A patch of protein that mixes charged groups, exposed backbone and aromatic rings poses an awkward chemical problem. A binder has to cover the nonpolar parts while replacing the hydrogen bonds that the polar parts would otherwise make with water. The target here, a YARHG domain-containing protein from Hyphomicrobiales, presents such a patch across several helices and loops, and the binder is a nanobody. All structures and changes in binding described here are computed predictions, not measurements.

The target sequence, possibly one domain of the protein: MTVFRILSASIAAAVTATSLLAAPAALAQDYWSQSCGDLWYRRNAIYAANGYCFKTERALRVFGNNGCRFYVEADVPMSRAERAEIDIIRSVEARKGC

The starting nanobody: QVQLVESGGGLVQPGGSLRLSCAASGFTISDHLVSWVRQAPGEGFEWVSSILTDGIVYDGDSAKGRFTTSRDDAKNTLYLQMSNLQPEDTGVYYCATPDERTDDFEFTSWGQGTQVTVSS

The predicted pose of the binder on its target:
């Protein structure tokens, strides 16, 4: 009973995949270039779209509170993307000295 | 010192009327946005109306067609004239002012509230 062959030396080359973590640079760059007024409007437009009832004169004059449903900020329904956008805008506003 | 004092609440039958007052002291009421806010038992706060410094009024859905917000600058007093009251209007009614410098999430001053009860 003849059993032949084969020594296969498999050199497993470990390929290190370097994942490039791309920050959402387009959104960050877009916000950094905007005025304090535009950032304020953009952030509060998210609240308005989700039914927040504004309290200040500036916000009431711009957004009007028509059909608003949520008086407490923490109760306003938002997606993860919307919350992330608000947080980024607030961070940019703070750094710009708005 | 800054104070807001609500008054004029009480017990009324369905379809009845009440006039609420919010007397301000320690500041000029016309220098600030002032809001009417209510809370029913076991519920969150509901925005009723706001009057701006120039006298423009914004009404919430509960106020439209039934409630009138006004301000008497000489008396330093805000009013809410309520008509056609229903059991759903039962609650504690507050007047409040925001801090316009903040991010629009907090009132800096509240009154103690006045109870409105609508029942037969």
């Amino acid at each position: 009973m003849t059993v032949f062959r084969i020594l296969s030396a498999s050199i497993a080359a470990a390929v290190t995949a370097t994942s490039l973590l791309a920050a959402p640079a387009a959104l960050a760059q877009d916000y950094w270039s905007q005025s304090c007024g535009d950032l304020w409007y953009r952030r509060n437009a998210i609240y308005a779209a989700n039914g927040y009832c504004f309290k200040t004169e500036r916000a009431l004059r711009v957004f009007g509170n028509n059909g608003c449903r949520f008086y407490v900020e923490a109760d306003v329904p938002m997606s993860r993307a919307e919350r992330a956008e608000i947080d980024i805008i607030r961070s940019v506003e703070a750094r710009k000295g708005c | 010192q800054v104070q807001l004092v609500e008054s004029g609440g009480g017990l009324v039958q369905p379809g009845g009327s009440l006039r609420l007052s919010c007397a301000a002291s320690g500041f000029t009421i016309s220098d600030h946005l002032v809001s009417w806010v209510r809370q029913a038992p076991g519920e969150g706060f509901e925005w009723v109306s706001s009057i701006l410094t120039d006298g423009i009024v914004y009404d919430g859905d509960s106020a439209k067609g039934r409630f009138t917000t006004s301000r008497d600058d000489a008396k330093n007093t805000l009013y809410l004239q309520m008509s056609n009251l229903q059991p759903e209007d039962t609650g504690v009614y507050y007047c409040a002012t925001p801090d316009e410098r903040t991010d629009d999430f907090e009132f800096t001053s509240w009154g103690q509230g006045t109870q409105v009860t609508v029942s037969s």

Numbering runs sequentially along each chain, not by an antibody scheme. At the start, the binder's CDR1 and CDR2 loops meet the target around T56, E57, L60 and R61. CDR3 lies along target F54, K55 and T56 and reaches R43, Y47 and R90, while binder framework residues V37, F45 and W47 gather around target Y71. Each step makes one swap in the best design so far, and only an improvement is carried forward.

The first step, L33F in CDR1, sends computed binding sharply down. The leucine rests against target T56 and E57, whereas the phenylalanine design cannot be placed reliably on the target. A rigid ring may be too bulky here, though there are no new contacts to check that against. Leucine stays.

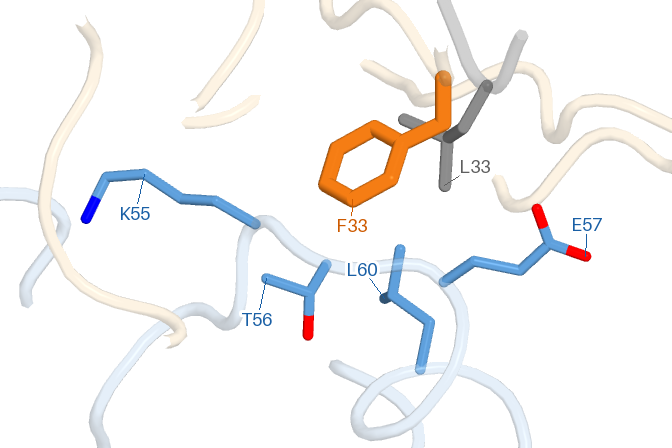
L33F beside target K55, T56, E57 and L60, with the old side chain in gray, the new one in orange and target residues in blue. The close-ups each come from a single predicted structure, whose polar contacts are dashed; the description keeps to bonds found in a majority of the models.

D104M, in CDR3, is predicted to impair binding. The aspartate lies along target F54, K55 and T56 and hydrogen-bonds to the backbone of the latter two, while its own backbone bonds to target Y52. Methionine only grazes T56. A carboxylate is a good acceptor for backbone amides, and a largely nonpolar chain probably cannot stand in for it.

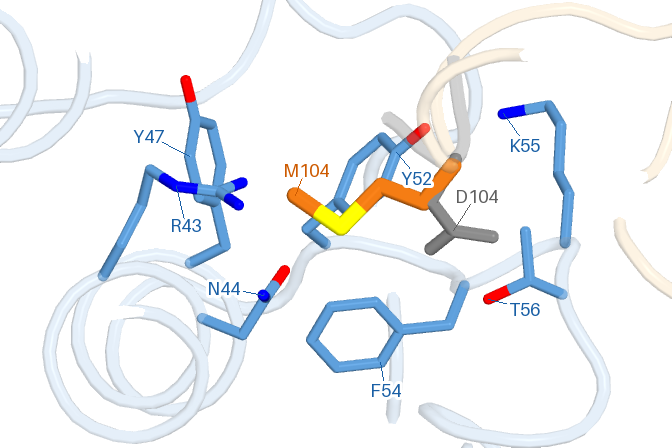
D104M with target Y52, F54, K55 and T56.

With F105Q, also in CDR3, computed binding goes up. Phenylalanine sits against target Y47, Y52, E73 and R90. Glutamine gives up Y52 but stays against Y47 and E73, and it forms a hydrogen bond to R90. An amide seems to suit these partly charged surroundings better than a plain ring does. The swap joins the best design so far.

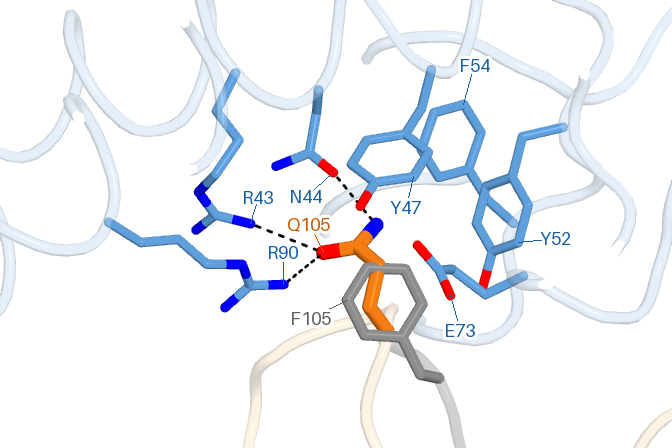
F105Q among target Y47, Y52, E73 and R90.

In CDR2, L52W comes out far behind in the prediction. Leucine contacts target E57 and R61, and tryptophan keeps both while adding L60. Meanwhile binder Y58 loses its own contact with L60. The large indole may therefore gain its extra surface by displacing a neighbour, and the swap is dropped.

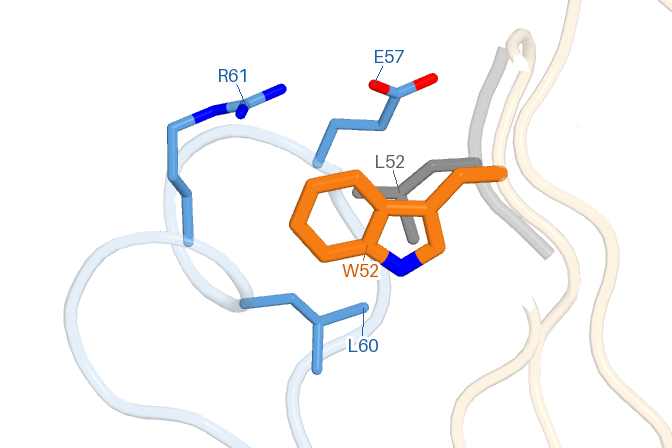
L52W next to target E57, L60 and R61.

Y58G, in the same loop, is predicted to be severely damaging. The tyrosine leans on target L60, and glycine makes no lasting contact in its place. Removing the ring probably uncovers a nonpolar patch, and glycine may also loosen the binder's backbone. Tyrosine is retained.

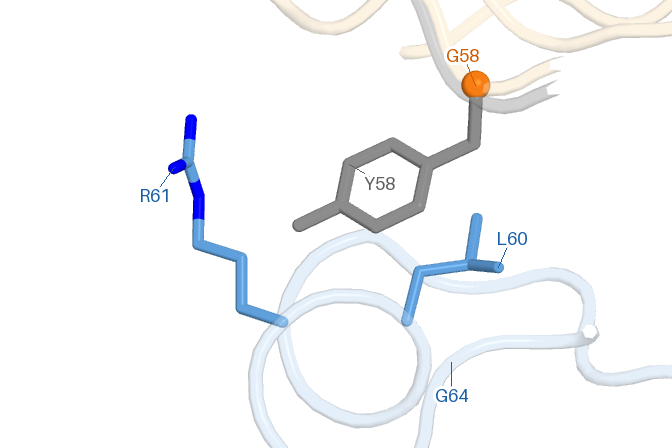
Y58G with target L60, R61 and G64.

Back in CDR1, L33Y lowers computed binding by a wide margin. In the best design so far, the leucine touches target K55, T56 and E57. With tyrosine, no dependable arrangement of the complex emerges. The resemblance to phenylalanine suggests that the ring is the difficulty and that a hydroxyl does not relieve it.

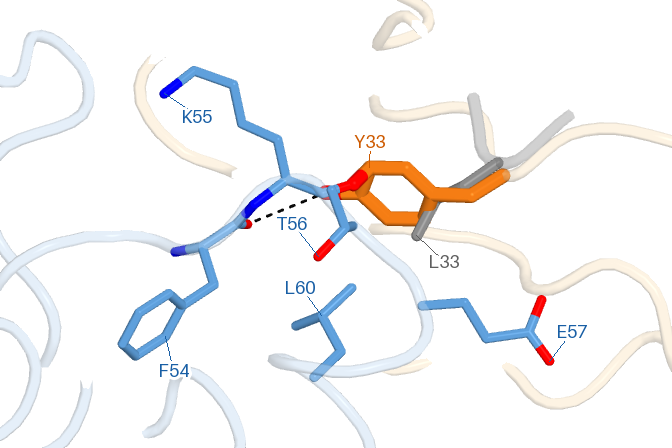
L33Y near target K55, T56, E57 and L60.

The CDR3 swap D103Y is predicted to impair binding greatly. The aspartate at this stage forms salt bridges with target R43 and R90. Tyrosine only brushes those arginines, along with E93 and A94. The likely cost is the loss of a negative charge between positive side chains, which glancing contact over a wider area does not repay.

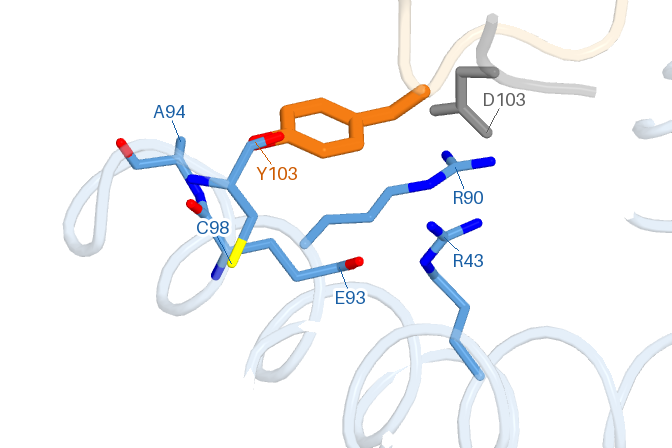
D103Y with target R43, R90, E93 and A94.

S50R, in CDR2, falls far behind in the prediction. The serine makes only marginal contact with target L60, and the arginine design has no trustworthy modelled placement. A long, charged side chain may be hard to accommodate here, but the contacts do not establish a cause.

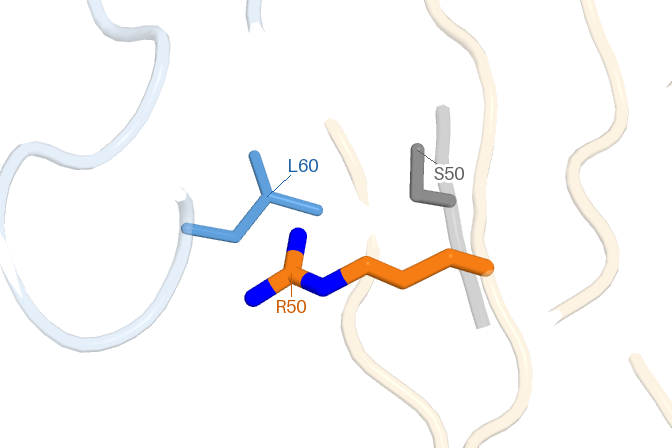
S50R beside target L60.

At the same position, S50G also takes computed binding steeply down. The serine's faint contact with target L60 again gives way to an uncertain complex. Excess bulk cannot explain a loss with glycine, so serine may have a structural role within the nanobody, perhaps steadying the base of CDR2. It stays in place.

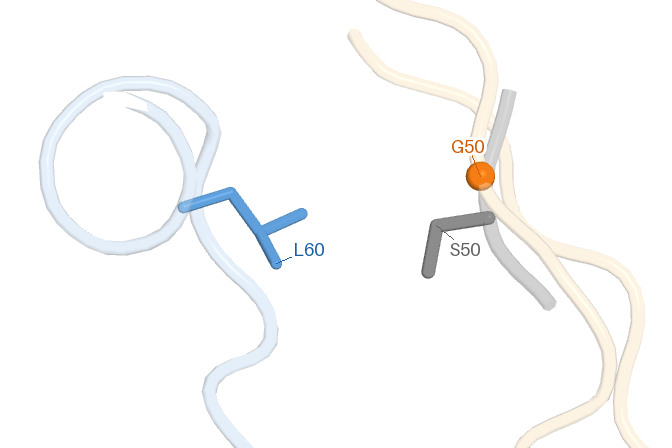
S50G beside target L60.

D104W, in CDR3, is predicted to be highly damaging. The aspartate hydrogen-bonds to target T56, to the backbone of K55 and T56, and through its own backbone to Y52. Tryptophan leaves all of this and lies against target R90. As with methionine, a larger hydrophobic group appears to be a poor exchange for well-aimed polar bonds.

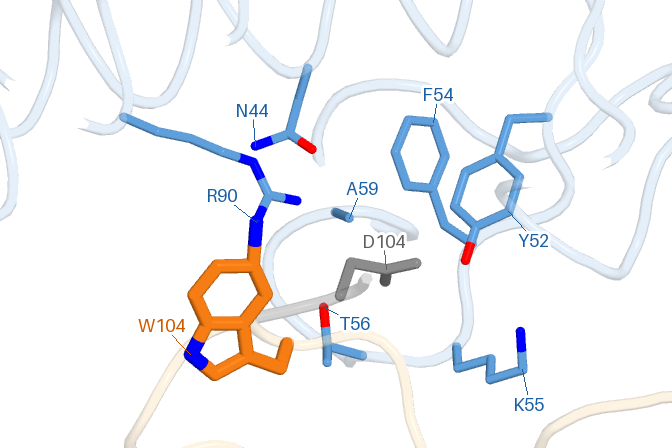
D104W with target Y52, F54, K55, T56 and R90.

Further along CDR3, F107K sends computed binding sharply up. Although the phenylalanine touches target K55 and Y71 in the starting design, it has no persistent target contact by this step, and neither does the lysine. Direct contacts therefore do not explain the gain. Exchanging a ring for a flexible, water-friendly side chain might change how the loop settles, but that is conjecture. K107 is carried forward with Q105.

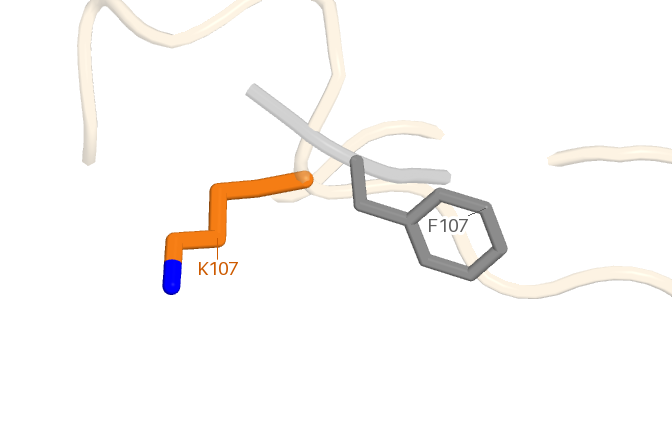
F107K, with no target residue close enough to be drawn.

Tried on this new background, L33Y is predicted to impair binding severely. The leucine now contacts target K55, E57 and L60, and the tyrosine design once more lacks a credible placement. Whatever has changed in CDR3, it does not seem to make room for a ring in CDR1.

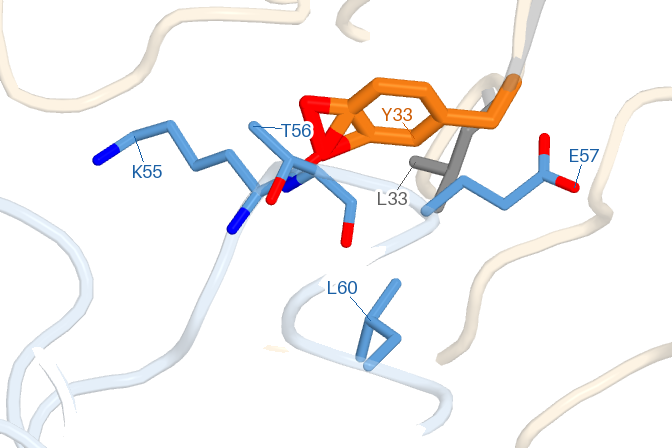
L33Y with target K55, T56, E57 and L60.

Q105M, in CDR3, comes out far behind in the prediction. In the current model, glutamine lies against target Y52 and T56 and hydrogen-bonds to the backbone of K55. Methionine touches target Y47 and Y52 without that bond, and binder P98 loses contact with target T56. The two side chains are similar in size, so the result points to the value of the amide, as the comparison with phenylalanine does.

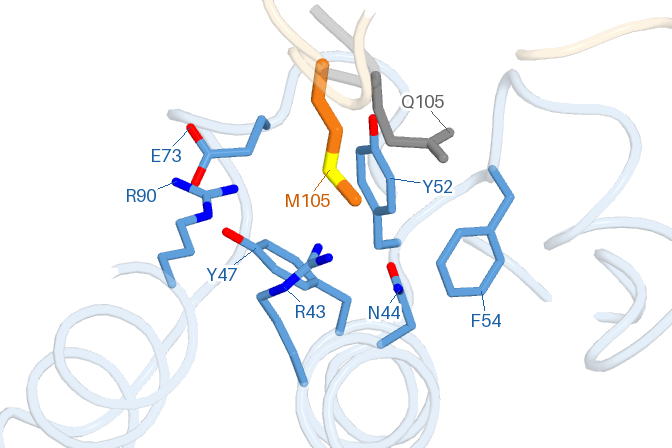
Q105M among target Y47, Y52, F54 and R90.

The CDR1 swap L33S is predicted to improve binding. Leucine presses on target K55, E57 and L60. Serine keeps the E57 contact and hydrogen-bonds to the backbone of K55. Elsewhere, binder L52 reaches target L60, binder D104 adds a hydrogen bond to target Y52, and binder Q105 meets target E73. A small polar residue plausibly satisfies the target backbone while letting the other loops seat more closely. S33 joins Q105 and K107 in the best design so far.

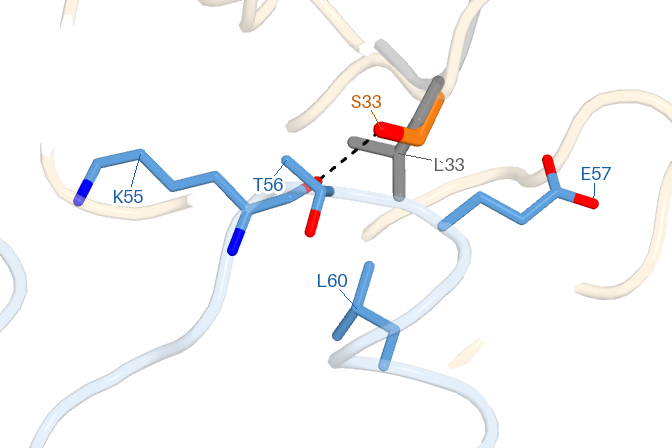
L33S next to target K55, T56, E57 and L60.

With S50L in CDR2, computed binding drops a long way. Where serine scarcely reaches target L60, leucine settles against both K55 and L60, but binder S33 loses its contact with target E57. The added bulk may disturb the fit next door. Since arginine and glycine also fare badly, serine's particular size and polarity seem to matter together.

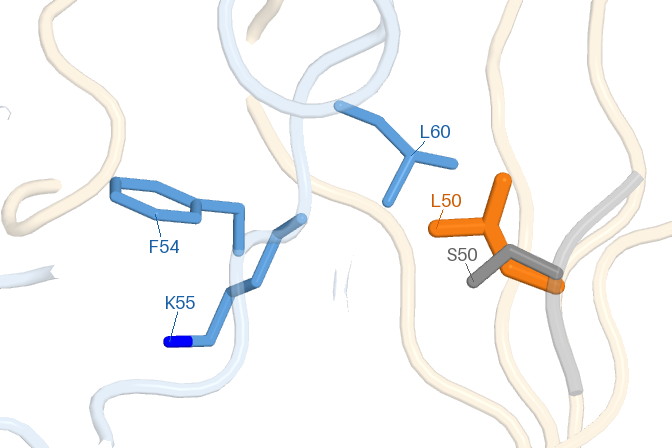
S50L with target F54, K55 and L60.

E100M, in CDR3, is predicted to be damaging. The glutamate touches target T56 and hydrogen-bonds to the backbone of E57, despite lying near that residue's negative charge. Methionine removes the repulsion but holds no stable contact. Binder D103 loses its salt bridge to target R90, and binder D104 its hydrogen bonds to target Y52. New contacts, including hydrogen bonds from binder K64 to target N66 and binder D103 to target W40, apparently do not compensate.

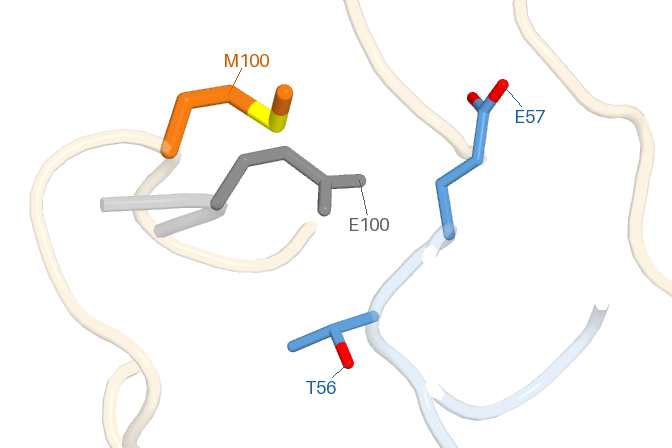
E100M beside target T56 and E57.

D104W, now made alongside S33 and K107, comes out behind in the prediction. The aspartate's hydrogen bonds to target Y52, K55 and T56 vanish, and tryptophan merely skims R90. Binder D103 also loses its salt bridge to R90, while binder Q105 parts from target N44 and Y47. This suggests that the aspartate helps to position its CDR3 neighbours as well as gripping the target itself.

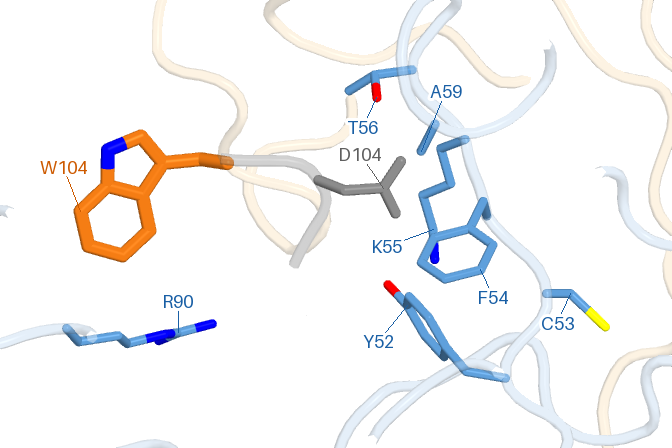
D104W near target Y52, F54, K55, T56 and R90.

In CDR1, S33F is predicted to impair binding heavily. Phenylalanine spreads over target K55, T56, E57 and L60, but forfeits the serine's hydrogen bond to the K55 backbone. Binder L52, P98 and E100 lose their contacts with target L60, K55 and T56, respectively, although the framework gains contacts with target Y71 and N66. The ring may act as a wedge that holds nearby residues off the surface. Serine stays.

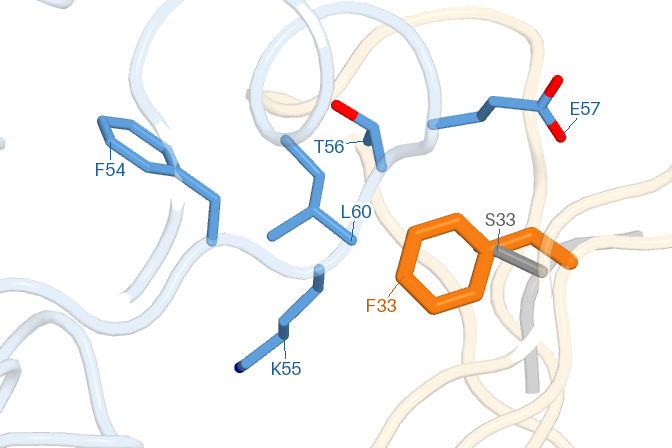
S33F with target K55, T56, E57 and L60.

The CDR2 swap L52Y brings computed binding far down. The new tyrosine touches the same target residues as the leucine, namely E57, L60 and R61. Binder D104 picks up target A59, but binder Y58 loses target L60, just as it does with tryptophan at position 52. The repetition suggests that an aromatic residue here crowds Y58 away from its partner. Leucine is kept.

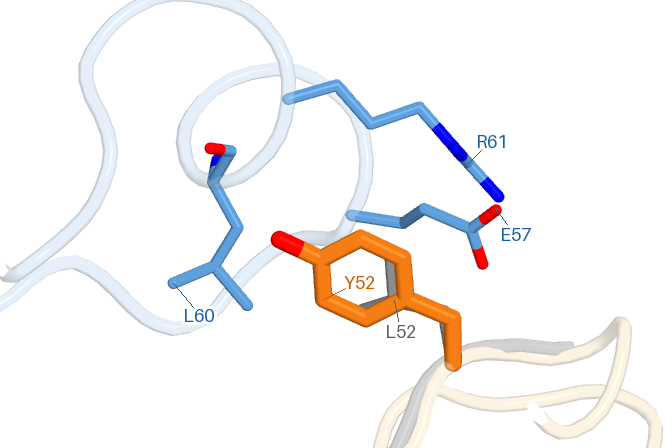
L52Y next to target E57, L60 and R61.

The best design overall carries L33S, F105Q and F107K. It comes out far ahead of the starting nanobody in the prediction, and its interface is modelled with confidence.

Its sequence: QVQLVESGGGLVQPGGSLRLSCAASGFTISDHSVSWVRQAPGEGFEWVSSILTDGIVYDGDSAKGRFTTSRDDAKNTLYLQMSNLQPEDTGVYYCATPDERTDDQEKTSWGQGTQVTVSS

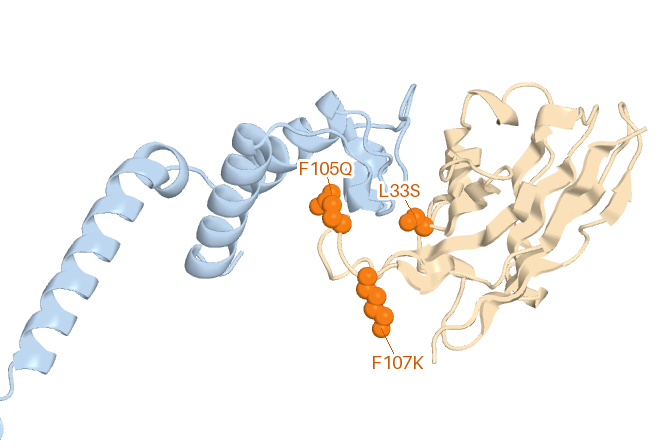
The whole final complex, with the target in pale blue, the binder in pale orange and the side chains changed by L33S, F105Q and F107K as orange spheres.

What the predictions favor against this target is, above all, a polar match to the backbone of target K55, T56 and E57. The binder supplies it with a small hydroxyl side chain at 33, an aspartate at 104 and a glutamate at 100, the last being preferred to methionine even beside a like charge. Nearby, they favor a negative charge at binder 103 for target R43 and R90, and a hydrogen-bonding amide at 105. Lysine is strongly preferred to phenylalanine at binder 107, for reasons the contacts leave open.

Around target L60, the favored arrangement is a moderately sized aliphatic residue at binder 52 beside a tyrosine at 58, with serine retained at 50. Binder T53 and D54 pair with target E57 and R61, and framework V37, W47 and W110 cover target Y71, although no swap tests these. The changes to avoid, by these predictions, are aromatic rings at binder 33 or 52, removing the ring at 58, enlarging or removing the side chain at 50, and trading the polar groups at 100, 103, 104 or 105 for hydrophobic bulk.